# Side-chain substitutions in a minibinder against a Nitratifractor PH domain-containing protein

The target was a PH domain-containing protein from Nitratifractor, and the sequence used may represent just one of its domains. The starting design was a 64-residue minibinder with two helices.

Target sequence: MIRRLKDKTLSRGLALALNSRIEKYGRILDLQLDSRNKRLELELLLNGETDPLQVQIENYEVREEAGHWYLLAKELKSSREWIDTLAREYLSQRPLEIPERYARMLKMVI

Starting binder sequence: SNEEEFKKIIELIVYNVIRIVVYSELLQSGGISEETEEELKEDLDEAIDDLVELIEMLIEEINQ

Modelled complex:
């Protein structure tokens, strides 16, 4: 229950923060975090386009490998098939490294 | 070659979005020291700036 309220507050805050910075390129129409299921949904309307880009990231996690810590996304789906194809080929190969201090704390929170 | 550039940009966008989300969750957890909170806020701001730059790069790549 408290996690659902935090997810709603975070989703609204992130959309506002991002929209204040990406105004030249587009606008986030919707952002929904489900931290229990490690799922993020995003709807982005790029300037000059009429159809929003819809993106879903699923089963994100923090993983340790050989003393280094990484963010990993296991699945990405989008409303643009070429993005799906490229992301599916690439996401599992080069996860983003993050500081160990954050990773250890993140594993206790998420 | 252009396909490889698209792959790099999309990969980095996805992971920076996740970075922003999980760092924000950590900030809201309430269990971190003041020093770590300040550092995390700076890193979160950097992640947002990185994402904005990647979005610009993606748009430029599409328009080529």
């Amino acid at each position: 229950m408290i996690r659902r309220l935090k997810d709603k507050t975070l989703s609204r805050g992130l959309a506002l923060a991002l929209n204040s910075r990406i105004e030249k390129y587009g606008r986030i129409l919707d952002l929904q975090l489900d931290s229990r299921n490690k799922r993020l949904e995003l709807e982005l309307l790029l300037n000059g386009e009429t159809d929003p880009l819809q993106v879903q990231i699923e089963n994100y996690e923090v993983r340790e490998e050989a003393g280094h810590w990484y963010l990993l996304a296991k699945e990405l789906k989008s409303s643009r098939e070429w993005i799906d194809t490229l992301a599916r080929e690439y996401l599992s190969q080069r996860p983003l490294e993050i500081p160990e201090r954050y990773a250890r704390m993140l594993k206790m929170v998420i | 070659s252009n396909e490889e550039e698209f792959k790099k940009i999309i990969e980095l966008i996805v992971y920076n979005v996740i970075r922003i989300v999980v760092y924000s969750e950590l900030l809201q957890s309430g269990g971190i020291s003041e020093e770590t909170e300040e550092e995390l806020k700076e890193d979160l701001d950097e992640a947002i700036d990185d994402l904005v730059e990647l979005i610009e790069m993606l748009i430029e790549e599409i328009n080529q």

All structures and binding effects described here are model predictions, and experiments might show something different.

The binder's first helix lay along a largely hydrophobic surface, running from the target's Trp82 and Leu86, across strands carrying Ile57, Tyr60 and Leu71, to Leu10 and Val109. The second helix met the target's Arg101 and Tyr102 near its beginning, and Arg21 and Tyr25 farther along. Each design below made one substitution in the parent, meaning the best design up to that point, and was compared with it.

## Design 1: V52Y

Val52, on the binder's second helix, rested against the target's Arg21 and Tyr25. Replacing it with tyrosine was expected to reduce affinity, and the starting design remained the parent. The variant could not be placed on the target with confidence, so its contacts are unknown. A large aromatic ring may have been hard to accommodate where a compact valine had fitted.

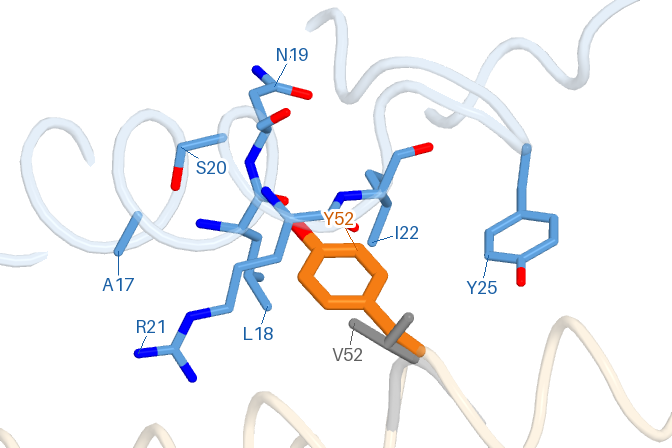
V52Y laid onto the parent's pose near the target's Leu18, Arg21 and Tyr25, with the old side chain in gray, the new one in orange and target residues in blue. Here and below, any dashes link polar atoms that lie close in one sampled model; the text counts only contacts that most of the models share.

## Design 2: Q28F

Gln28, near the end of the binder's first helix, touched only the target's Leu10. Phenylalanine here was expected to enhance affinity greatly, and this design became the parent.

The ring kept the Leu10 contact and extended to the target's Lys6 and Thr9. It probably covered the leucine and the nonpolar parts of these neighbors better than a polar amide could. Elsewhere, the binder's Glu25 and Glu11 gained salt bridges to the target's Lys6 and Arg94, respectively, and its Lys7 gained a hydrogen bond to Tyr90, although some packing was lost.

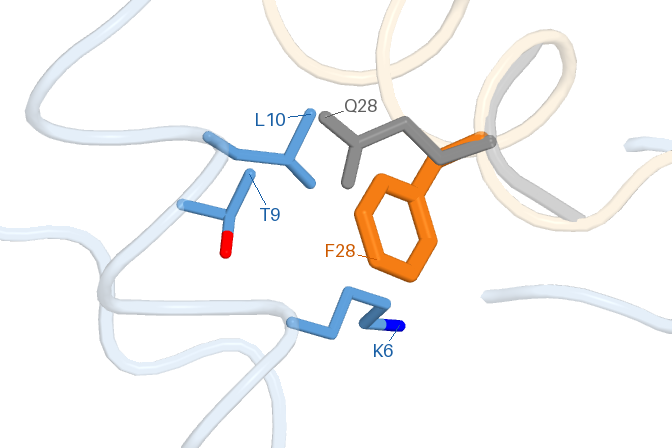
Q28F beside the target's Lys6, Thr9 and Leu10.

## Design 3: I48K

Ile48, on the binder's second helix, packed against the target's Leu18 and Arg21. A lysine in its place was expected to reduce affinity sharply and was not kept. No reliable bound arrangement emerged. The substitution would have replaced a hydrophobic partner for Leu18 and brought a positive charge close to Arg21, and either change could have been costly.

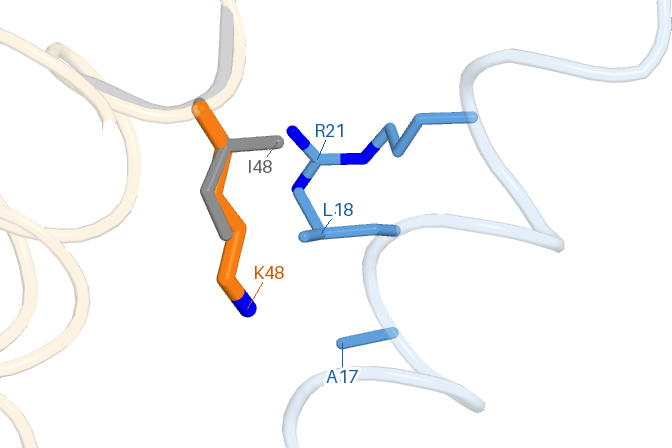
I48K superimposed on the parent's pose, with the target's Ala17, Leu18 and Arg21.

## Design 4: F28H

The binder's Phe28, which lay over the target's Lys6, Thr9 and Leu10, was changed to histidine. A large reduction in affinity was expected, so phenylalanine stayed. The model gave no trustworthy pose for the variant. Histidine is aromatic but smaller and more polar, which suggests that this patch favored a broad hydrophobic face and that a ring alone was insufficient.

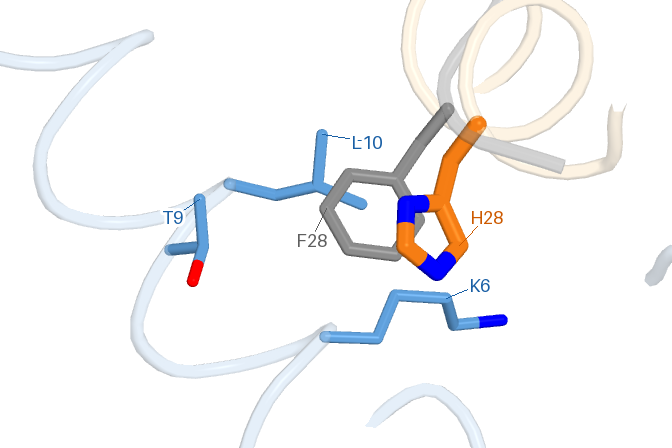
F28H laid onto the parent's pose next to the target's Lys6, Thr9 and Leu10.

## Design 5: I18F

Ile18, midway along the binder's first helix, sat among the target's Ile57, Tyr60, Leu71 and Ala73. Phenylalanine at this position was expected to reduce affinity severely and was discarded. Its binding geometry was too uncertain to interpret. Since both residues are hydrophobic, shape was the likelier problem: the target's strands may have left too little room for a rigid ring.

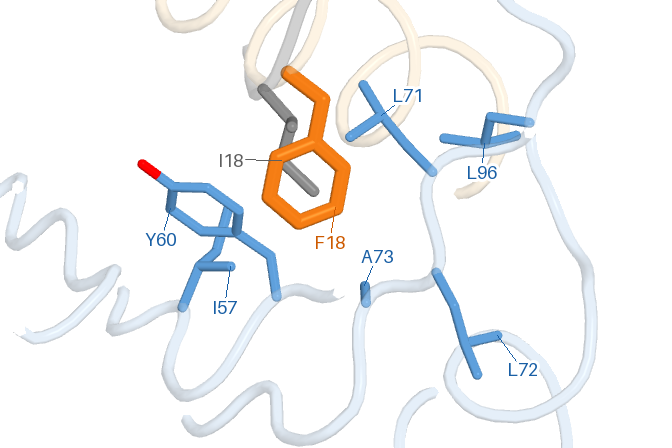
I18F among the target's Ile57, Tyr60, Leu71 and Ala73.

## Design 6: Y15F

The binder's Tyr15 contacted the target's Leu71, Leu72, Leu91, Arg94, Pro95 and Leu96, and hydrogen-bonded to the backbone of Leu91. Removing its hydroxyl by changing it to phenylalanine was expected to leave affinity about the same, and the parent was retained.

Phe15 lost the hydrogen bond and the Leu71 contact but preserved the remaining packing. Salt bridges to the target's Arg94 and Arg101 also disappeared elsewhere. The ring therefore seemed to supply most of what this position contributed.

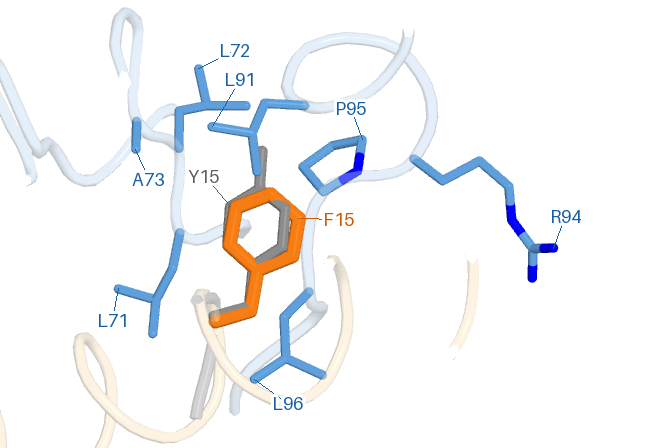
Y15F with the target's Leu71, Leu72, Leu91, Arg94, Pro95 and Leu96.

## Design 7: L40T

The binder's Leu40, on the second helix, packed against the target's Tyr102 and made a hydrogen bond to it through its own backbone. Threonine was expected to reduce affinity substantially, so leucine was kept. The variant had no dependable pose. Threonine is shorter, more polar and less favorable in a helix, so it may have both covered the tyrosine poorly and unsettled the local backbone.

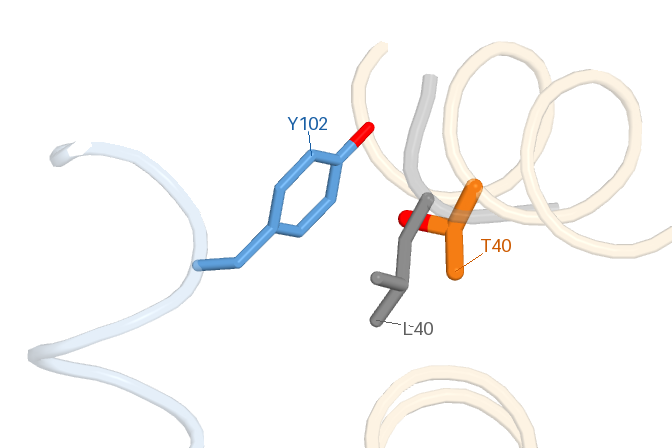
L40T beside the target's Tyr102.

## Design 8: E25A

The binder's Glu25 formed a salt bridge with the target's Lys6, hydrogen-bonded to Tyr60, and lay against Leu10, Leu33 and Ile110. Trimming it to alanine was expected to cause a large reduction in affinity, and the parent stood. The complex could not be modelled confidently. A methyl group can make neither polar interaction and offers little packing surface, so this design could not show which loss mattered most.

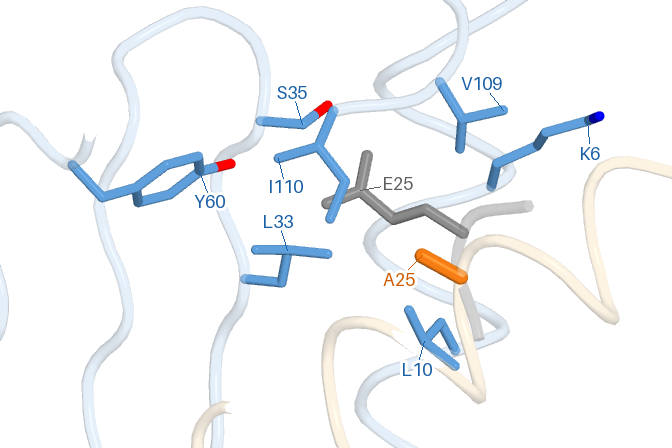
E25A with the target's Lys6, Leu10, Leu33, Tyr60 and Ile110.

## Design 9: E11K

Glu11, on the binder's first helix, leaned on the target's Arg94 and formed a salt bridge with it. Reversing the charge with lysine was expected to make little difference to affinity, and the substitution was not carried forward.

Lys11 packed against the target's Tyr90 and hydrogen-bonded to the backbone of Arg94. Either these contacts offset the lost salt bridge, or the bridge had been worth little, as is common for charge pairs exposed to water.

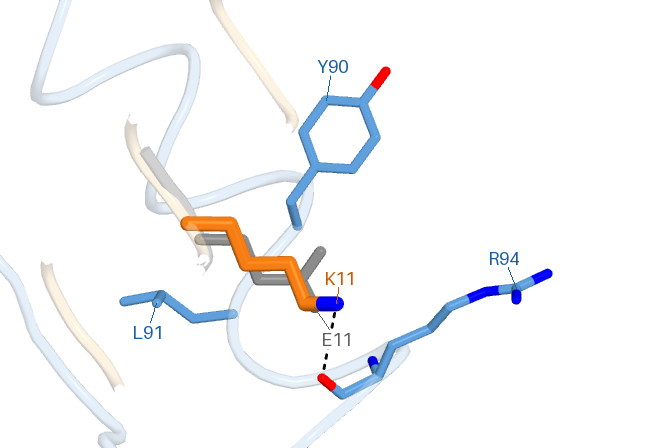
E11K near the target's Tyr90, Leu91 and Arg94.

## Design 10: Y23I

The binder's Tyr23, which packed against the target's Tyr102 and Leu106, was replaced by isoleucine. Affinity was expected to fall steeply, and the parent was unchanged. No convincing pose was obtained. Isoleucine is hydrophobic, but it may have lacked the reach and flat surface needed to meet the target's helix here.

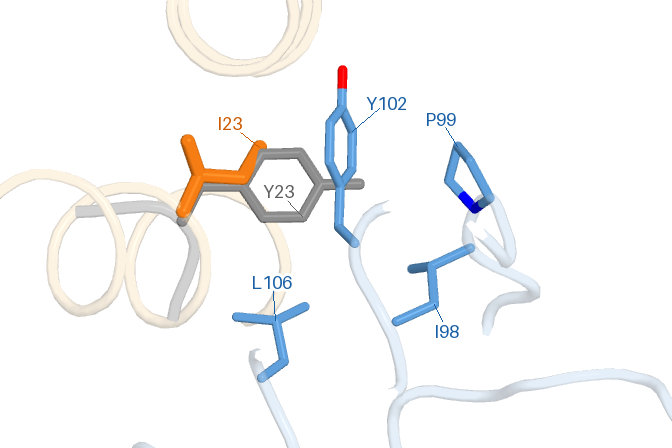
Y23I overlaid on the parent's pose, with the target's Ile98, Pro99, Tyr102 and Leu106.

## Design 11: E25M

Methionine was substituted for the binder's Glu25, the polar partner of the target's Lys6 and Tyr60 and a neighbor of Leu10, Leu33 and Ile110. This was expected to reduce affinity greatly, so glutamate remained.

Met25 still packed against the target's Leu10 and Leu33, but the salt bridge, the hydrogen bond and the Ile110 contact were gone. The binder's Ile18 also lost touch with the target's Tyr60. Taken with the alanine result, this suggested that the carboxylate itself mattered, since an uncharged side chain of similar length could not stand in for it.

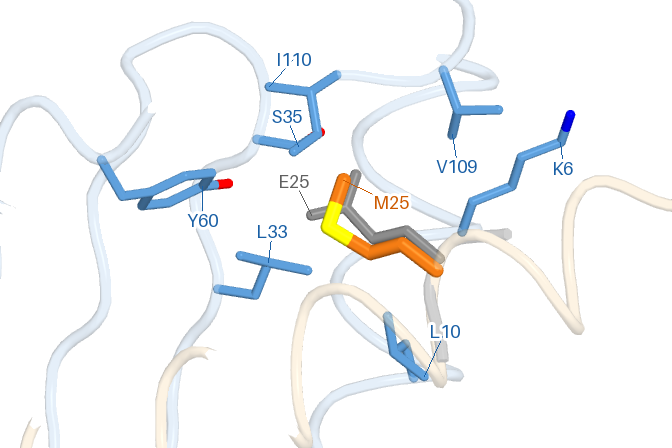
E25M with the target's Lys6, Leu10, Leu33, Tyr60 and Ile110.

## Design 12: E3D

Glu3, at the beginning of the binder's first helix, touched the target's Leu86 and sat near the similarly charged Glu89. Shortening it to aspartate was expected to have essentially no effect on affinity, and the parent was kept. Asp3 made no persistent contact with the target. The position may simply have been peripheral, or relief of repulsion may have balanced the lost packing.

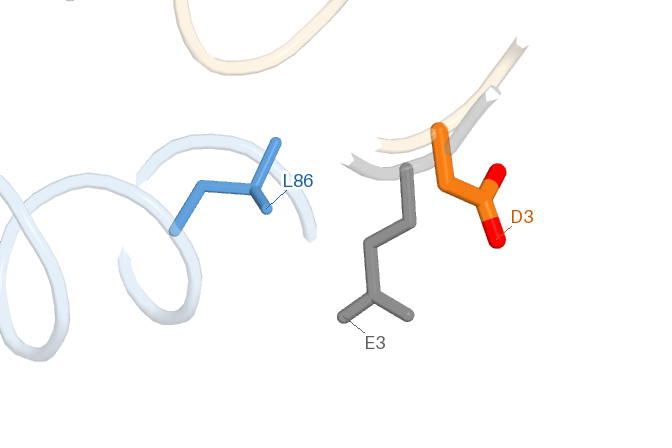
E3D near the target's Leu86.

## Design 13: Y15I

The binder's Tyr15 bridged the target's Leu71 and Leu72 to the region from Leu91 to Leu96, with a hydrogen bond to the Leu91 backbone. Isoleucine in its place was expected to reduce affinity and was not adopted.

Ile15 still touched the target's Leu71, Leu72 and Leu96, but no longer reached Leu91, Arg94 or Pro95. Phenylalanine had also lacked the hydrogen bond without an evident penalty, so the loss of the ring's broad packing was the more likely cause.

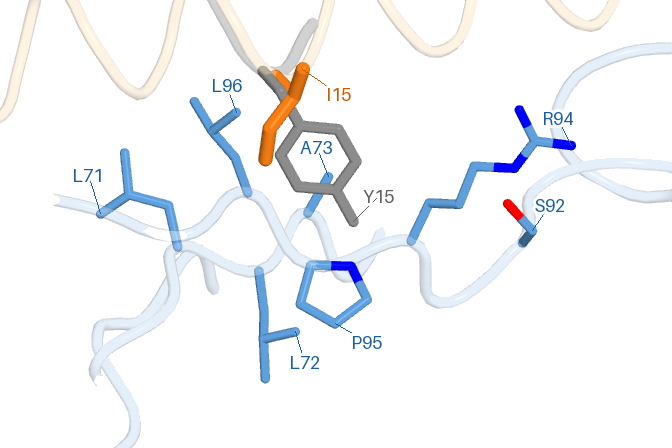
Y15I with the target's Leu71, Leu72, Arg94, Pro95 and Leu96.

## Design 14: R19A

The binder's Arg19 lay against the target's Leu71 and Leu96. With alanine there, a major reduction in affinity was expected, and arginine was retained. The variant's placement on the target was uncertain. Arginine had no salt bridge to the target here, so its long aliphatic stem had probably served as a cover for the leucines, which alanine was too short to provide.

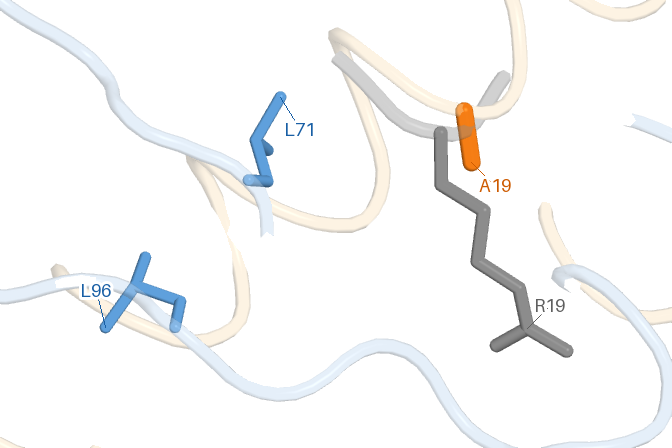
R19A beside the target's Leu71 and Leu96.

## Design 15: E11I

The binder's Glu11, which touched and ion-paired with the target's Arg94, was changed to isoleucine. This substitution was expected to enhance affinity greatly, and the design, still carrying Q28F, became the new parent.

Ile11 gave up Arg94 and settled against the target's Leu86, Tyr90 and Leu91. The binder's Tyr15 gained a hydrogen bond to the target's Ala73 backbone, while its Ile18 lost contact with Leu71 and Ala73. Glutamate and lysine had fared alike at position 11, so the advantage probably came from burying a hydrophobic patch that neither charged residue covered well.

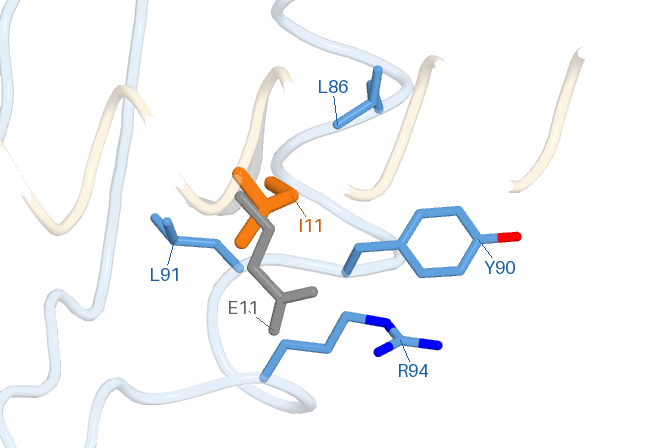
E11I with the target's Leu86, Tyr90, Leu91 and Arg94.

## Design 16: I18M

In the new parent, the binder's Ile18 packed against the target's Ile57 and Tyr60. Exchanging it for methionine was expected to reduce affinity, so isoleucine stayed.

Met18 kept the target's Ile57 and reached Leu71 and Leu72, but left Tyr60. Some packing appeared elsewhere, while the binder's Lys7 and Ile10 lost their respective contacts with the target's Tyr90 and Leu86. The site seemed to prefer a compact, branched shape, with flexible methionine less disruptive than rigid phenylalanine.

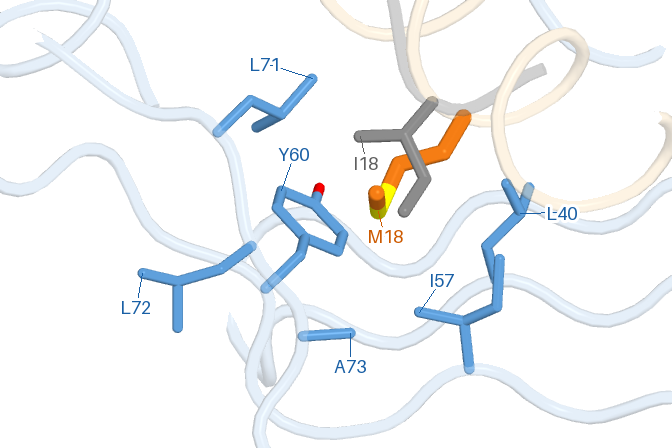
I18M among the target's Ile57, Tyr60, Leu71 and Leu72.

## Design 17: Y15R

The binder's Tyr15 now hydrogen-bonded to the backbone of the target's Ala73 and Leu91 while packing between Leu71, Leu72 and the Leu91 to Leu96 region. Arginine was expected to reduce affinity, and the parent was retained.

Arg15 made a hydrogen bond to the target's Arg94 backbone but kept none of the ring's packing. Length and hydrogen bonding apparently could not replace a hydrophobic aromatic face, in keeping with the phenylalanine and isoleucine results.

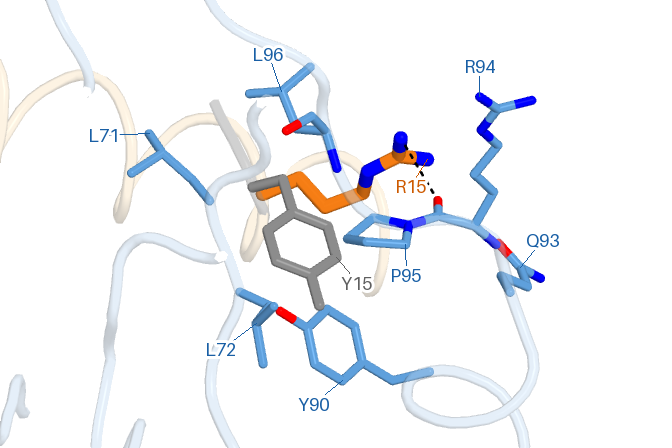
R15 from the Y15R substitution, with the target's Leu71, Leu72, Arg94, Pro95 and Leu96.

## Design 18: Y23V

The binder's Tyr23, resting on the target's Tyr102 in this parent, was replaced by valine. Affinity was expected to drop markedly, and the substitution was set aside. No credible pose was found. As with isoleucine, a short, branched side chain probably could not reproduce the contact between aromatic residues.

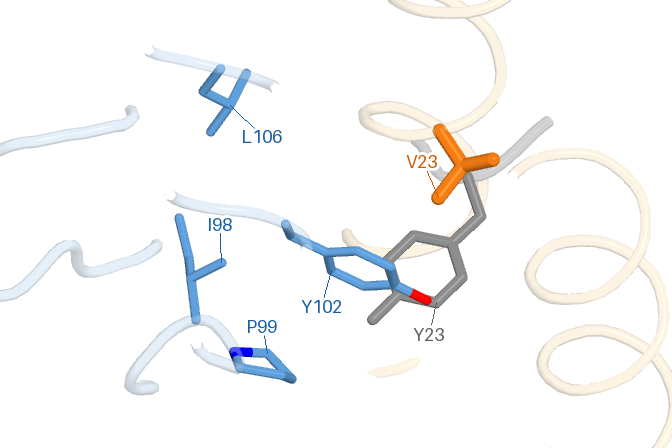
Y23V with the target's Ile98, Pro99, Tyr102 and Leu106.

## The final design

The best design overall was Design 15, which differed from the start by E11I/Q28F. Its interface was predicted with confidence, and its affinity was expected to be greatly enhanced over that of the starting design.

Final binder sequence: SNEEEFKKIIILIVYNVIRIVVYSELLFSGGISEETEEELKEDLDEAIDDLVELIEMLIEEINQ

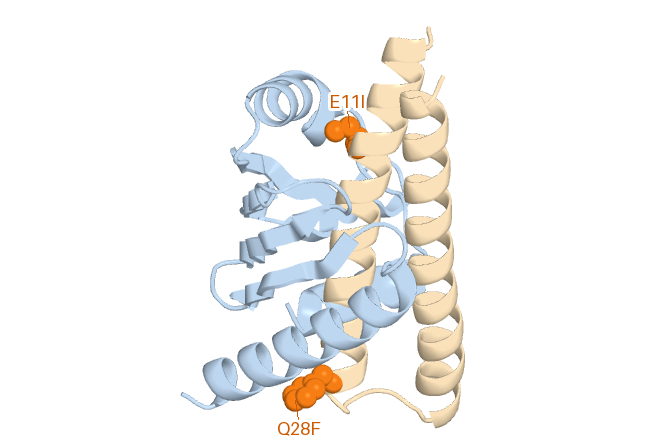
The whole final complex, with the target in pale blue, the binder in pale orange and the E11I/Q28F side chains as orange spheres.

## What this target wants from a binder

The predictions favored extending hydrophobic coverage toward both ends of the binder's first helix. Isoleucine suited position 11, against the target's Leu86, Tyr90 and Leu91, and phenylalanine suited position 28, over Lys6, Thr9 and Leu10. The charged or more polar residues tried at these positions did less well.

Between them, shape and specific chemistry appeared decisive. The models favored an aromatic ring at binder position 15, with the hydroxyl seemingly optional, a compact isoleucine at 18, a long arginine at 19 and a tyrosine at 23. Position 25 called for glutamate despite its hydrophobic neighbors. Its hydrogen bond to the target's Tyr60 persisted in the final model, although its salt bridge to Lys6 did not.

On the binder's second helix, the predictions favored keeping Leu40 against the target's Tyr102, and Ile48 and Val52 beside Arg21. Binder position 3 tolerated a shorter acid and seemed to contribute little.

The changes to avoid, according to the predictions, were enlarging binder positions 18 or 52, shortening 19 or 40, removing the rings at 15 or 23, removing the carboxylate at 25, and placing a positive charge at 48 next to the target's Arg21.